Q: An arginine juts from a strand of the target, an antibiotic biosynthesis monooxygenase from Gammaproteobacteria, beside a patch of hydrophobic helical residues. The binder is a nanobody.

The target sequence is: MIIVHGIIPIKAAQRDKALDLARVMSEATQTEDGCISYEFYVGLRDPNTLILLQEWENMEALAGHLRTDHMRVFLDELPNVLAGQVMTRRYAVQAEPEPAKETGSPPPIIH

The starting design is: QVQLVESGGGLAKPGGSLRLSCVATGTILDAIAVGWYRQAPGKDRELVAEIFAVIFFRYADSVKGRFTISRDDAKNAVYLQMSDLKSEDTAVYYCNIENYYDDDDDDEVEDYWGQGTRVTVSS

Predicted complex (target, then binder):
């Protein structure tokens, strides 16, 4: 399972456009094969910070997502609403104490 | 297949700046990740900076605020702007590009690495 966690600073003047872009992107992405979850969240302390949390079954699903038409549209529009770089946080994810998953793959070591 | 050509390493004094460049022989637009790693003598290779999934930036804690990764998709290039250099930044720096290949029975990421460029920071 691949987890992607992003922190997205948006321009206050473009907030409505950013939220609409995020909603459209989320709706399209949730229909993709191998998408476990894909959702944007608004920060309580700073409503101009979005958190994007994505879960993908495997790297094939994530790579397919990067090639979609809705991803291309999202990337074309995103610079118009960003206040800064989209930052990522990576966590060492320990599986629940359950039988081994079919994939058996650990998180990428580049964390 | 992708080949990476690195440049920009060299000798610097503490507080100085360097800009590393990495030019790929193919498009980097579809890459899963592009990044810079470093390896100091007797240490493991460590992440310095990464752009993951086109738009997600990550930095090692030791370089935050001093180093900036960037990419130029028109030139198929990845850059590392290094500022406020410290002696502990002395290492061989490697460019990395991760691609996904959906071949016959393999869904693993394939890594491409540059030859490395040496950065030496000494007074």
């Amino acid at each position: 399972m691949i987890i992607v966690h992003g922190i997205i600073p948006i321009k206050a003047a473009q907030r409505d456009k950013a939220l609409d872009l995020a909603r459209v992107m989320s709706e399209a992405t949730q229909t993709e094969d191998g998408c476990i979850s894909y959702e944007f969240y608004v920060g309580l302390r700073d409503p101009n910070t979005l958190i994007l949390l994505q879960e993908w079954e495997n790297m094939e699903a994530l790579a397919g997502h990067l090639r979609t038409d809705h991803m291309r549209v999202f990337l074309d529009e995103l610079p118009n609403v960003l206040a800064g770089q989209v930052m990522t946080r990576r966590y060492a994810v320990q599986a629940e104490p359950e039988p081994a998953k079919e994939t058996g793959s650990p998180p990428p070591i580049i964390h | 297949q992708v080949q990476l050509v690195e440049s920009g390493g060299g000798l610097a004094k503490p507080g100085g700046s360097l800009r590393l460049s990495c030019v790929a022989t193919g498009t980097i637009l579809d890459a899963i990740a592009v990044g810079w790693y470093r390896q100091a003598p007797g240490k493991d290779r460590e992440l310095v900076a990464e752009i993951f999934a086109v738009i997600f930036f990550r930095y090692a804690d030791s370089v935050k605020g001093r180093f900036t990764i960037s990419r130029d998709d028109a030139k198929n290039a990845v850059y590392l702007q290094m500022s406020d250099l410290k002696s502990e930044d002395t290492a061989v720096y490697y460019c990395n590009i991760e691609n996904y290949y959906d071949d016959d029975d393999d869904d693993e990421v394939e890594d491409y690495w540059g030859q490395g460029t040496r950065v030496t920071v000494s007074s």

How are its substitutions judged?

A: Every structure and every effect on binding is computed rather than measured. Numbering is sequential along each chain, not by antibody convention. Each candidate is compared with its parent, the best design so far.

Q: Binder Arg58, in CDR2, lies against target Thr88 and Arg90, while Asp111 in CDR3 has no steady contact. Does R58N with D111H weaken the interaction?

A: No, it is predicted to tighten, and both substitutions carry forward. Asn58 rests against target Thr88 and Arg89. Removing a positive charge beside Arg90 probably helps, though the two changes are not separated.

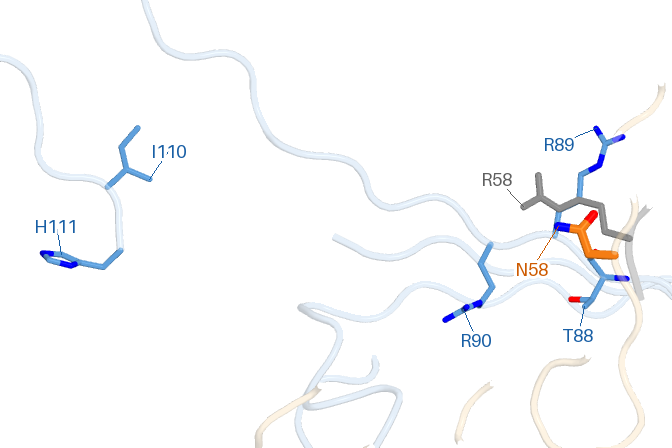
R58N near target Thr88, Arg89 and Arg90, with the old side chain gray, the new one orange and target residues blue. Dashes in these pictures mark polar contacts in a single prediction; some don't hold up in repeat predictions, and the text doesn't count them.

Q: Binder Phe57, in CDR2, touches target Gln85 and Met87 and pairs its backbone with Val86 and Thr88. Is F57M the better binder?

A: No, it is predicted worse. Methionine keeps the backbone hydrogen bonds but loses Met87, suggesting that the flat ring covers this stretch better.

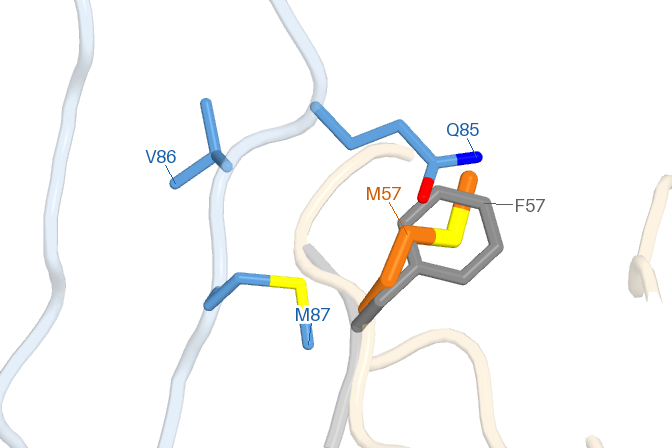
F57M beside target Gln85, Val86 and Met87.

Q: Binder Tyr59, like Phe57, leans on target Met87. Does F57N with Y59V weaken or strengthen the grip?

A: It weakens the modelled grip. Both new residues reach Met87 and the backbone pairing survives, but binder Phe56 loses target Met71 and Leu75. Two smaller side chains probably bury less surface.

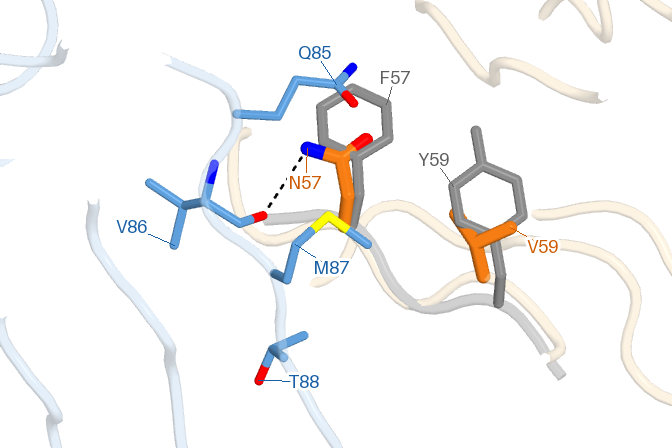
F57N and Y59V along target Gln85 through Thr88.

Q: F57Q replaces that same phenylalanine, and Y100H a CDR3 tyrosine touching target Ala63. Does this candidate gain or lose affinity?

A: It loses a great deal of predicted affinity. His100 meets target Met59, Glu60 and Ala63, and Gln57 hydrogen-bonds to Gln85, but the binder shifts and its backbone pairing with Thr88 goes. The missing phenylalanine is a plausible cause.

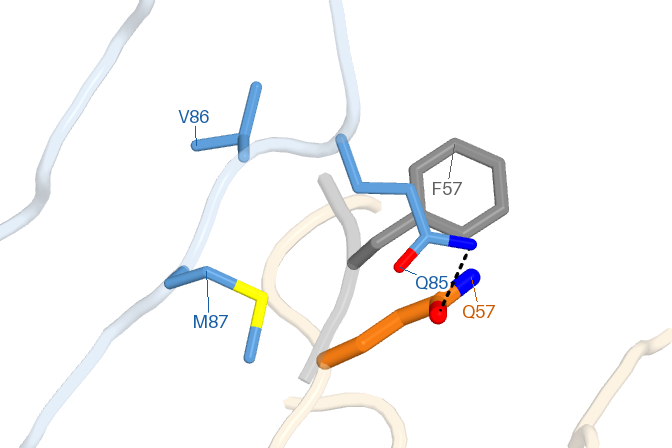
F57Q beside target Gln85, Val86 and Met87.

Q: Binder Leu29, in CDR1, has no steady contact, and Asn58 touches target Thr88 and Arg89. Is L29A with N58D better than the parent?

A: No, they are predicted on par, so the parent stays. Asp58 forms a salt bridge with target Arg89, whose benefit may be offset by the cost of shedding water.

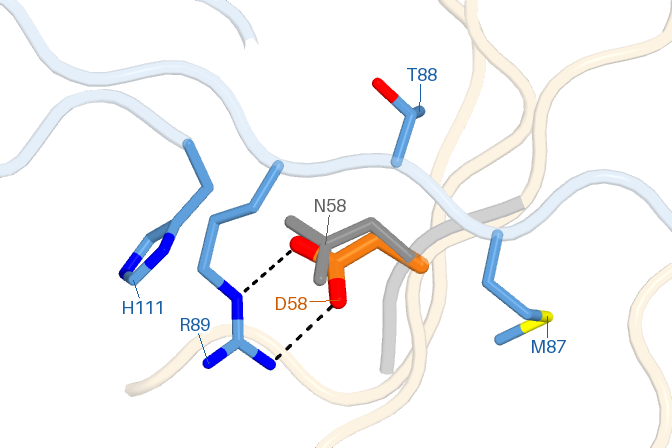
N58D near target Met87, Thr88 and Arg89.

Q: Binder Ile55, in CDR2, sits against target Leu75. Does I55L weaken the interaction?

A: No, the computed interaction tightens, and I55L is kept. Leu55 reaches target Pro79 as well as Leu75, and binder Val54 regains Leu75. Moving the branch farther from the backbone seems to suit this hydrophobic helical surface.

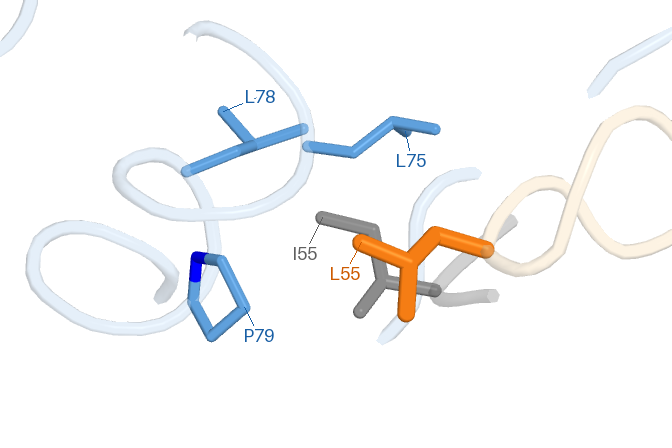
I55L against target Leu75, Leu78 and Pro79.

Q: Binder Asn58 now only grazes target Thr88 and Arg89, while Glu98 in CDR3 forms a salt bridge with Arg90. Is N58R with E98Q the better binder?

A: No, it is predicted worse. The bridge disappears, Arg58 returns beside target Arg90, and the binder moves. Both changes plausibly make that arginine's surroundings too positive.

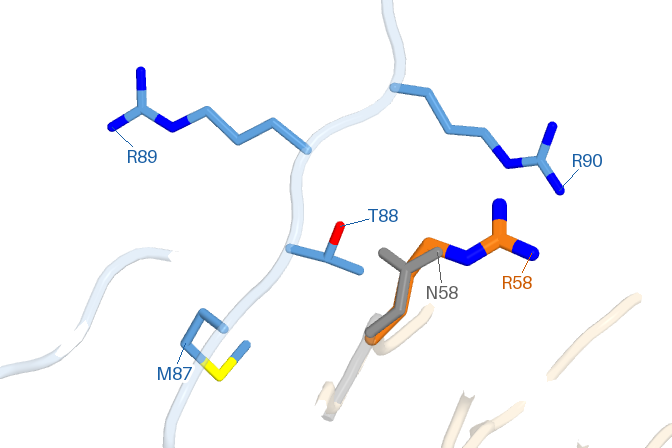
N58R near target Met87 through Arg90.

Q: In CDR2, Phe52 nestles among target Leu62, Leu66, Thr88 and Arg90, and binder Val54 touches target Leu75. Does F52V with V54I weaken or strengthen the grip?

A: Neither, the predicted grip is essentially unchanged, and the parent stays. Val52 keeps only Leu66, and Ile54 has no steady partner. A smaller hydrophobic residue apparently suffices at 52.

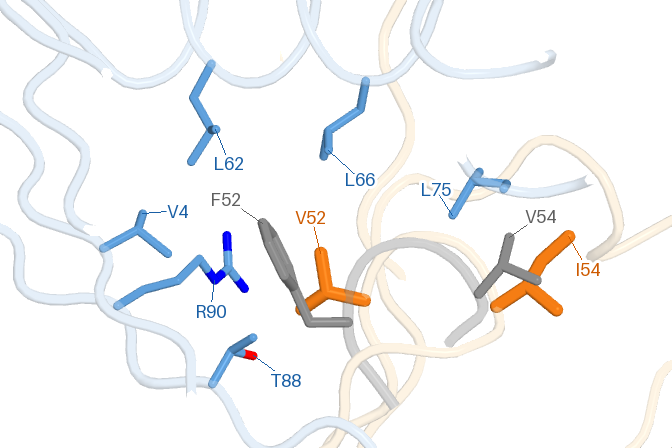
F52V and V54I among target Leu62, Leu66, Leu75, Thr88 and Arg90.

Q: Binder Phe57 touches target Gln85 alongside its backbone pairing, and binder His111 makes no lasting contact. Does F57Q with H111Q gain or lose affinity?

A: Predicted affinity falls sharply. The pairing holds and Gln111 stays unengaged, but the Gln85 contact goes and the binder shifts. Backbone bonds alone seem insufficient at 57.

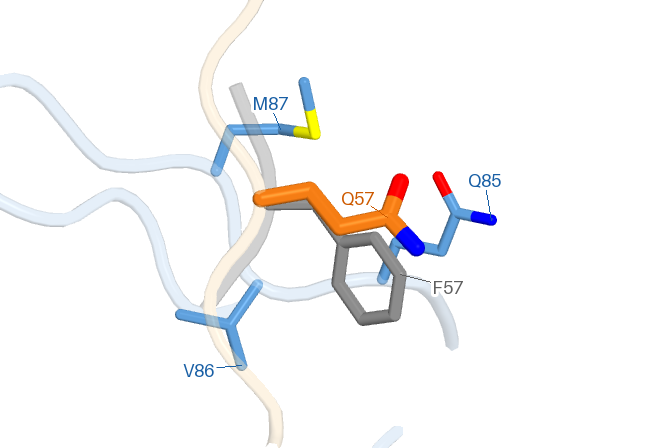
F57Q alongside target Gln85, Val86 and Met87.

Q: Binder Tyr59 rests on target Met87, and Glu98 pairs with target Arg90. Does Y59K with E98R beat the parent?

A: No, it is expected to bind far more poorly. Lys59 merely brushes target Gln85, and the binder repositions. Arg98 turns attraction to Arg90 into repulsion, probably much of the damage.

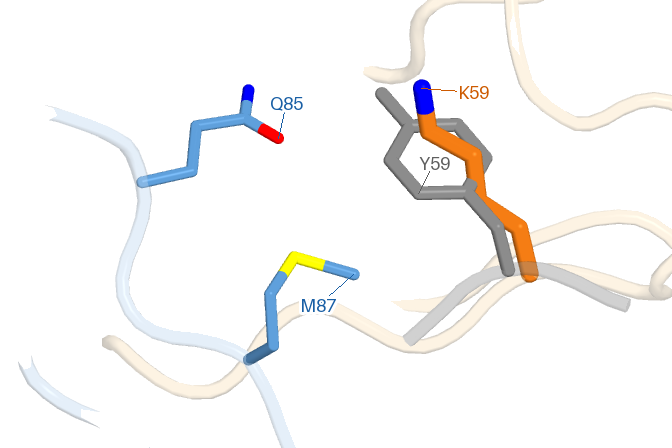
Y59K near target Gln85 and Met87.

Q: Binder Phe52 lies between target Leu66 and the Arg90 strand, and Leu55 covers target Leu75 and Pro79. Does F52Q with L55H weaken the interaction?

A: Yes, the predicted weakening is large. Gln52 hardly reaches the target, and His55 loses Pro79. Polar groups probably suit these greasy surfaces poorly.

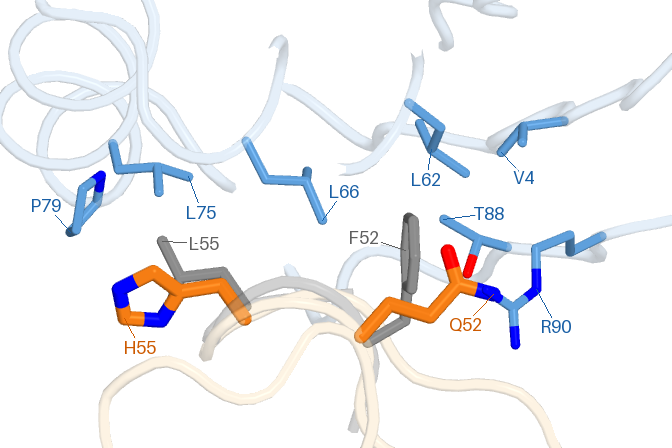
F52Q and L55H among target Leu62, Leu66, Leu75, Pro79 and Arg90.

Q: Binder Ile32, in CDR1, touches target Leu66. Is I32W the better binder?

A: No, it is predicted worse. Tryptophan adds target Met59, Leu62 and Ala63, but binder Phe52 loses Thr88 and Val54 loses Leu75. The bulk may unseat CDR2.

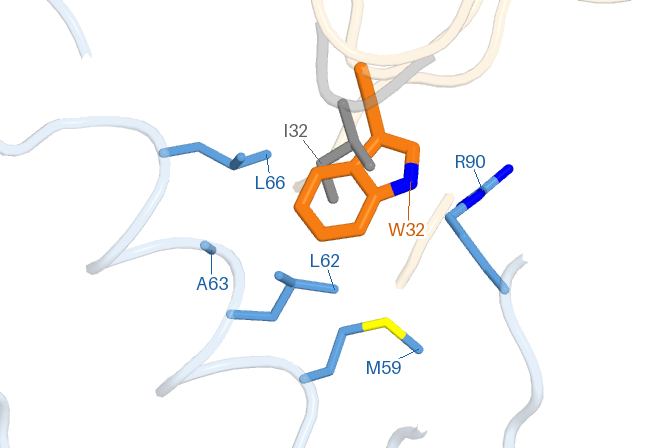
I32W against target Met59, Leu62, Ala63 and Leu66.

Q: I32Y and F52Q both replace residues touching target Leu66. Do they weaken or strengthen the grip?

A: They greatly weaken the modelled grip. Tyr32 contacts target Ala63 and Leu66, while Gln52 only skims Arg90. Lost hydrophobic packing at 52 is again suspect, although bulk at 32 may contribute.

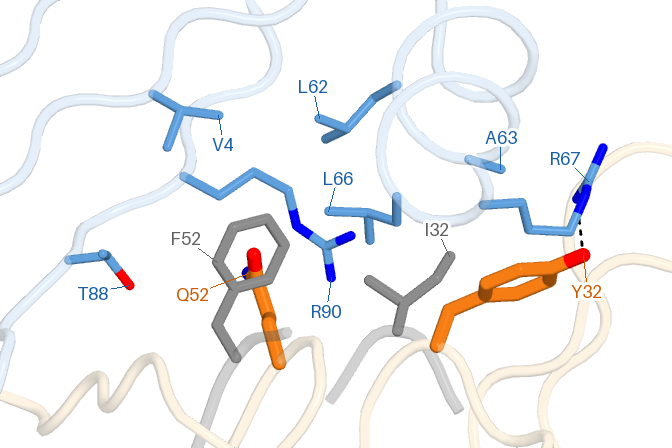
I32Y and F52Q near target Ala63, Leu66 and Arg90.

Q: Binder Glu50, in CDR2, also forms a salt bridge with target Arg90. Does E50P gain or lose affinity?

A: It loses much of its predicted affinity. Proline makes no steady contact. The lost bridge is the likely reason, and proline may also distort the binder's backbone.

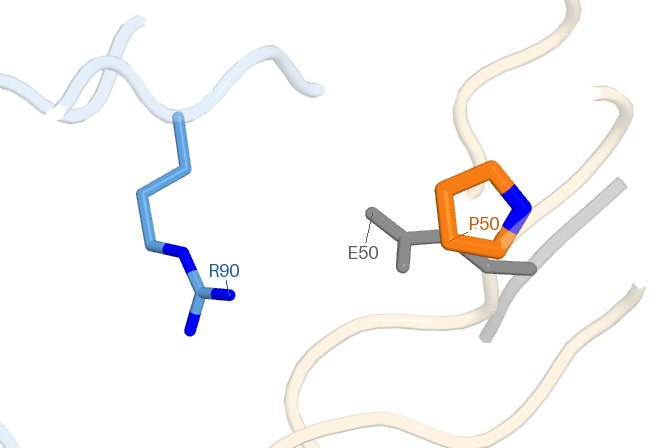
E50P beside target Arg90.

Q: Binder Phe52 still contacts target Leu62, Leu66, Thr88 and Arg90, while Tyr100 lies on target Met59, Glu60 and Ala63. Is F52L with Y100D better than the parent?

A: Yes, it is predicted to bind better, and both carry forward. Leu52 keeps Leu66, Asp100 forms a salt bridge with target Arg67, and binder Asp30 gains a backbone hydrogen bond with that arginine. The new charge pair may explain the gain, but neither substitution appears alone.

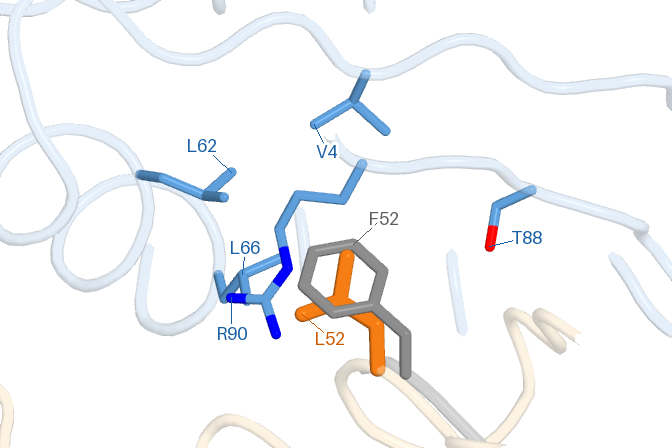
F52L among target Leu62, Leu66, Thr88 and Arg90.

Q: Binder Leu55 now touches target Leu75, Pro79 and Val86, and Asp107 in CDR3 grazes target Glu60. Does L55W with D107N weaken the interaction?

A: Yes, the computed interaction weakens. Trp55 keeps Leu75 and Pro79 but loses Val86, while Asn107 remains peripheral. Tryptophan may be too large here.

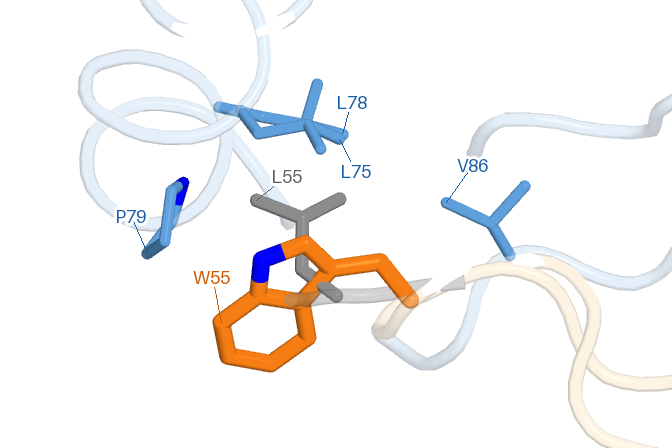
L55W near target Leu75, Leu78, Pro79 and Val86.

Q: Binder Phe57 still lies on target Gln85 and hydrogen-bonds through its backbone to Val86 and Thr88. Is F57I the better binder?

A: No, it is predicted worse. Those bonds persist, but the Gln85 contact goes, as does binder Tyr59's backbone bond to target Arg89. Hydrophobicity alone apparently cannot replace the ring.

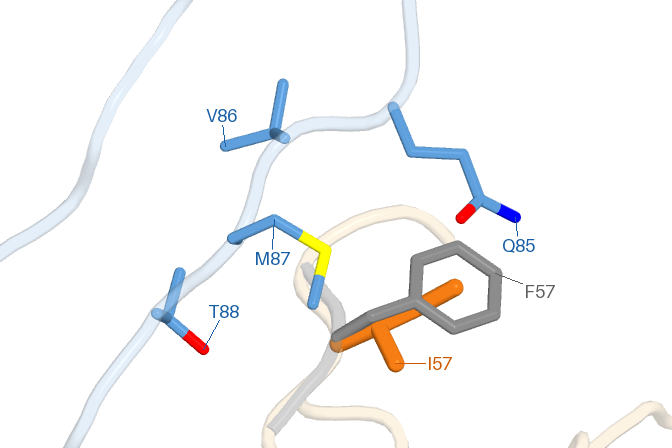
F57I along target Gln85 through Thr88.

Q: Binder Glu108, in CDR3, just brushes target Glu60. Does E108R weaken or strengthen the grip?

A: Neither, the predicted grip is about the same, and the parent stays. Arg108 is also only loosely in touch with Glu60, probably too loosely for charge reversal to matter.

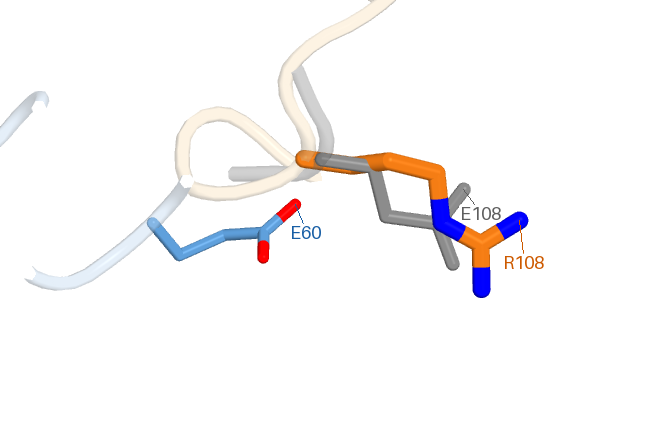
E108R near target Glu60.

Q: Which design comes out best?

A: The one carrying R58N, D111H, I55L, F52L and Y100D, predicted to bind far better than the start. Its sequence is: QVQLVESGGGLAKPGGSLRLSCVATGTILDAIAVGWYRQAPGKDRELVAEILAVLFFNYADSVKGRFTISRDDAKNAVYLQMSDLKSEDTAVYYCNIENDYDDDDDDEVEHYWGQGTRVTVSS

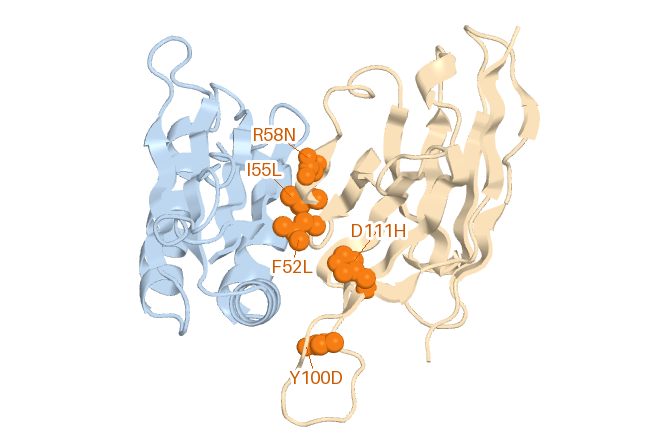
The final complex, with the target pale blue, the binder pale orange and side chains that differ from the start as orange spheres.

Q: What does this target want from a binder?

A: The predictions favor a CDR2 that pairs its backbone with target Val86 and Thr88, with phenylalanine at binder position 57. They favor leucine at 55 against target Leu75 and Pro79, and a hydrophobic residue at 52, not necessarily aromatic, against Leu66.

They also favor acids facing the target's arginines: binder Glu50 and Glu98 at Arg90, and probably Asp100 at Arg67. Asparagine or aspartate suits position 58. Avoid positive charge near target Arg90, proline at 50, polar residues at 52 or 55, and bulky rings at 32 or 55, bearing in mind that several of these lessons rest on paired substitutions.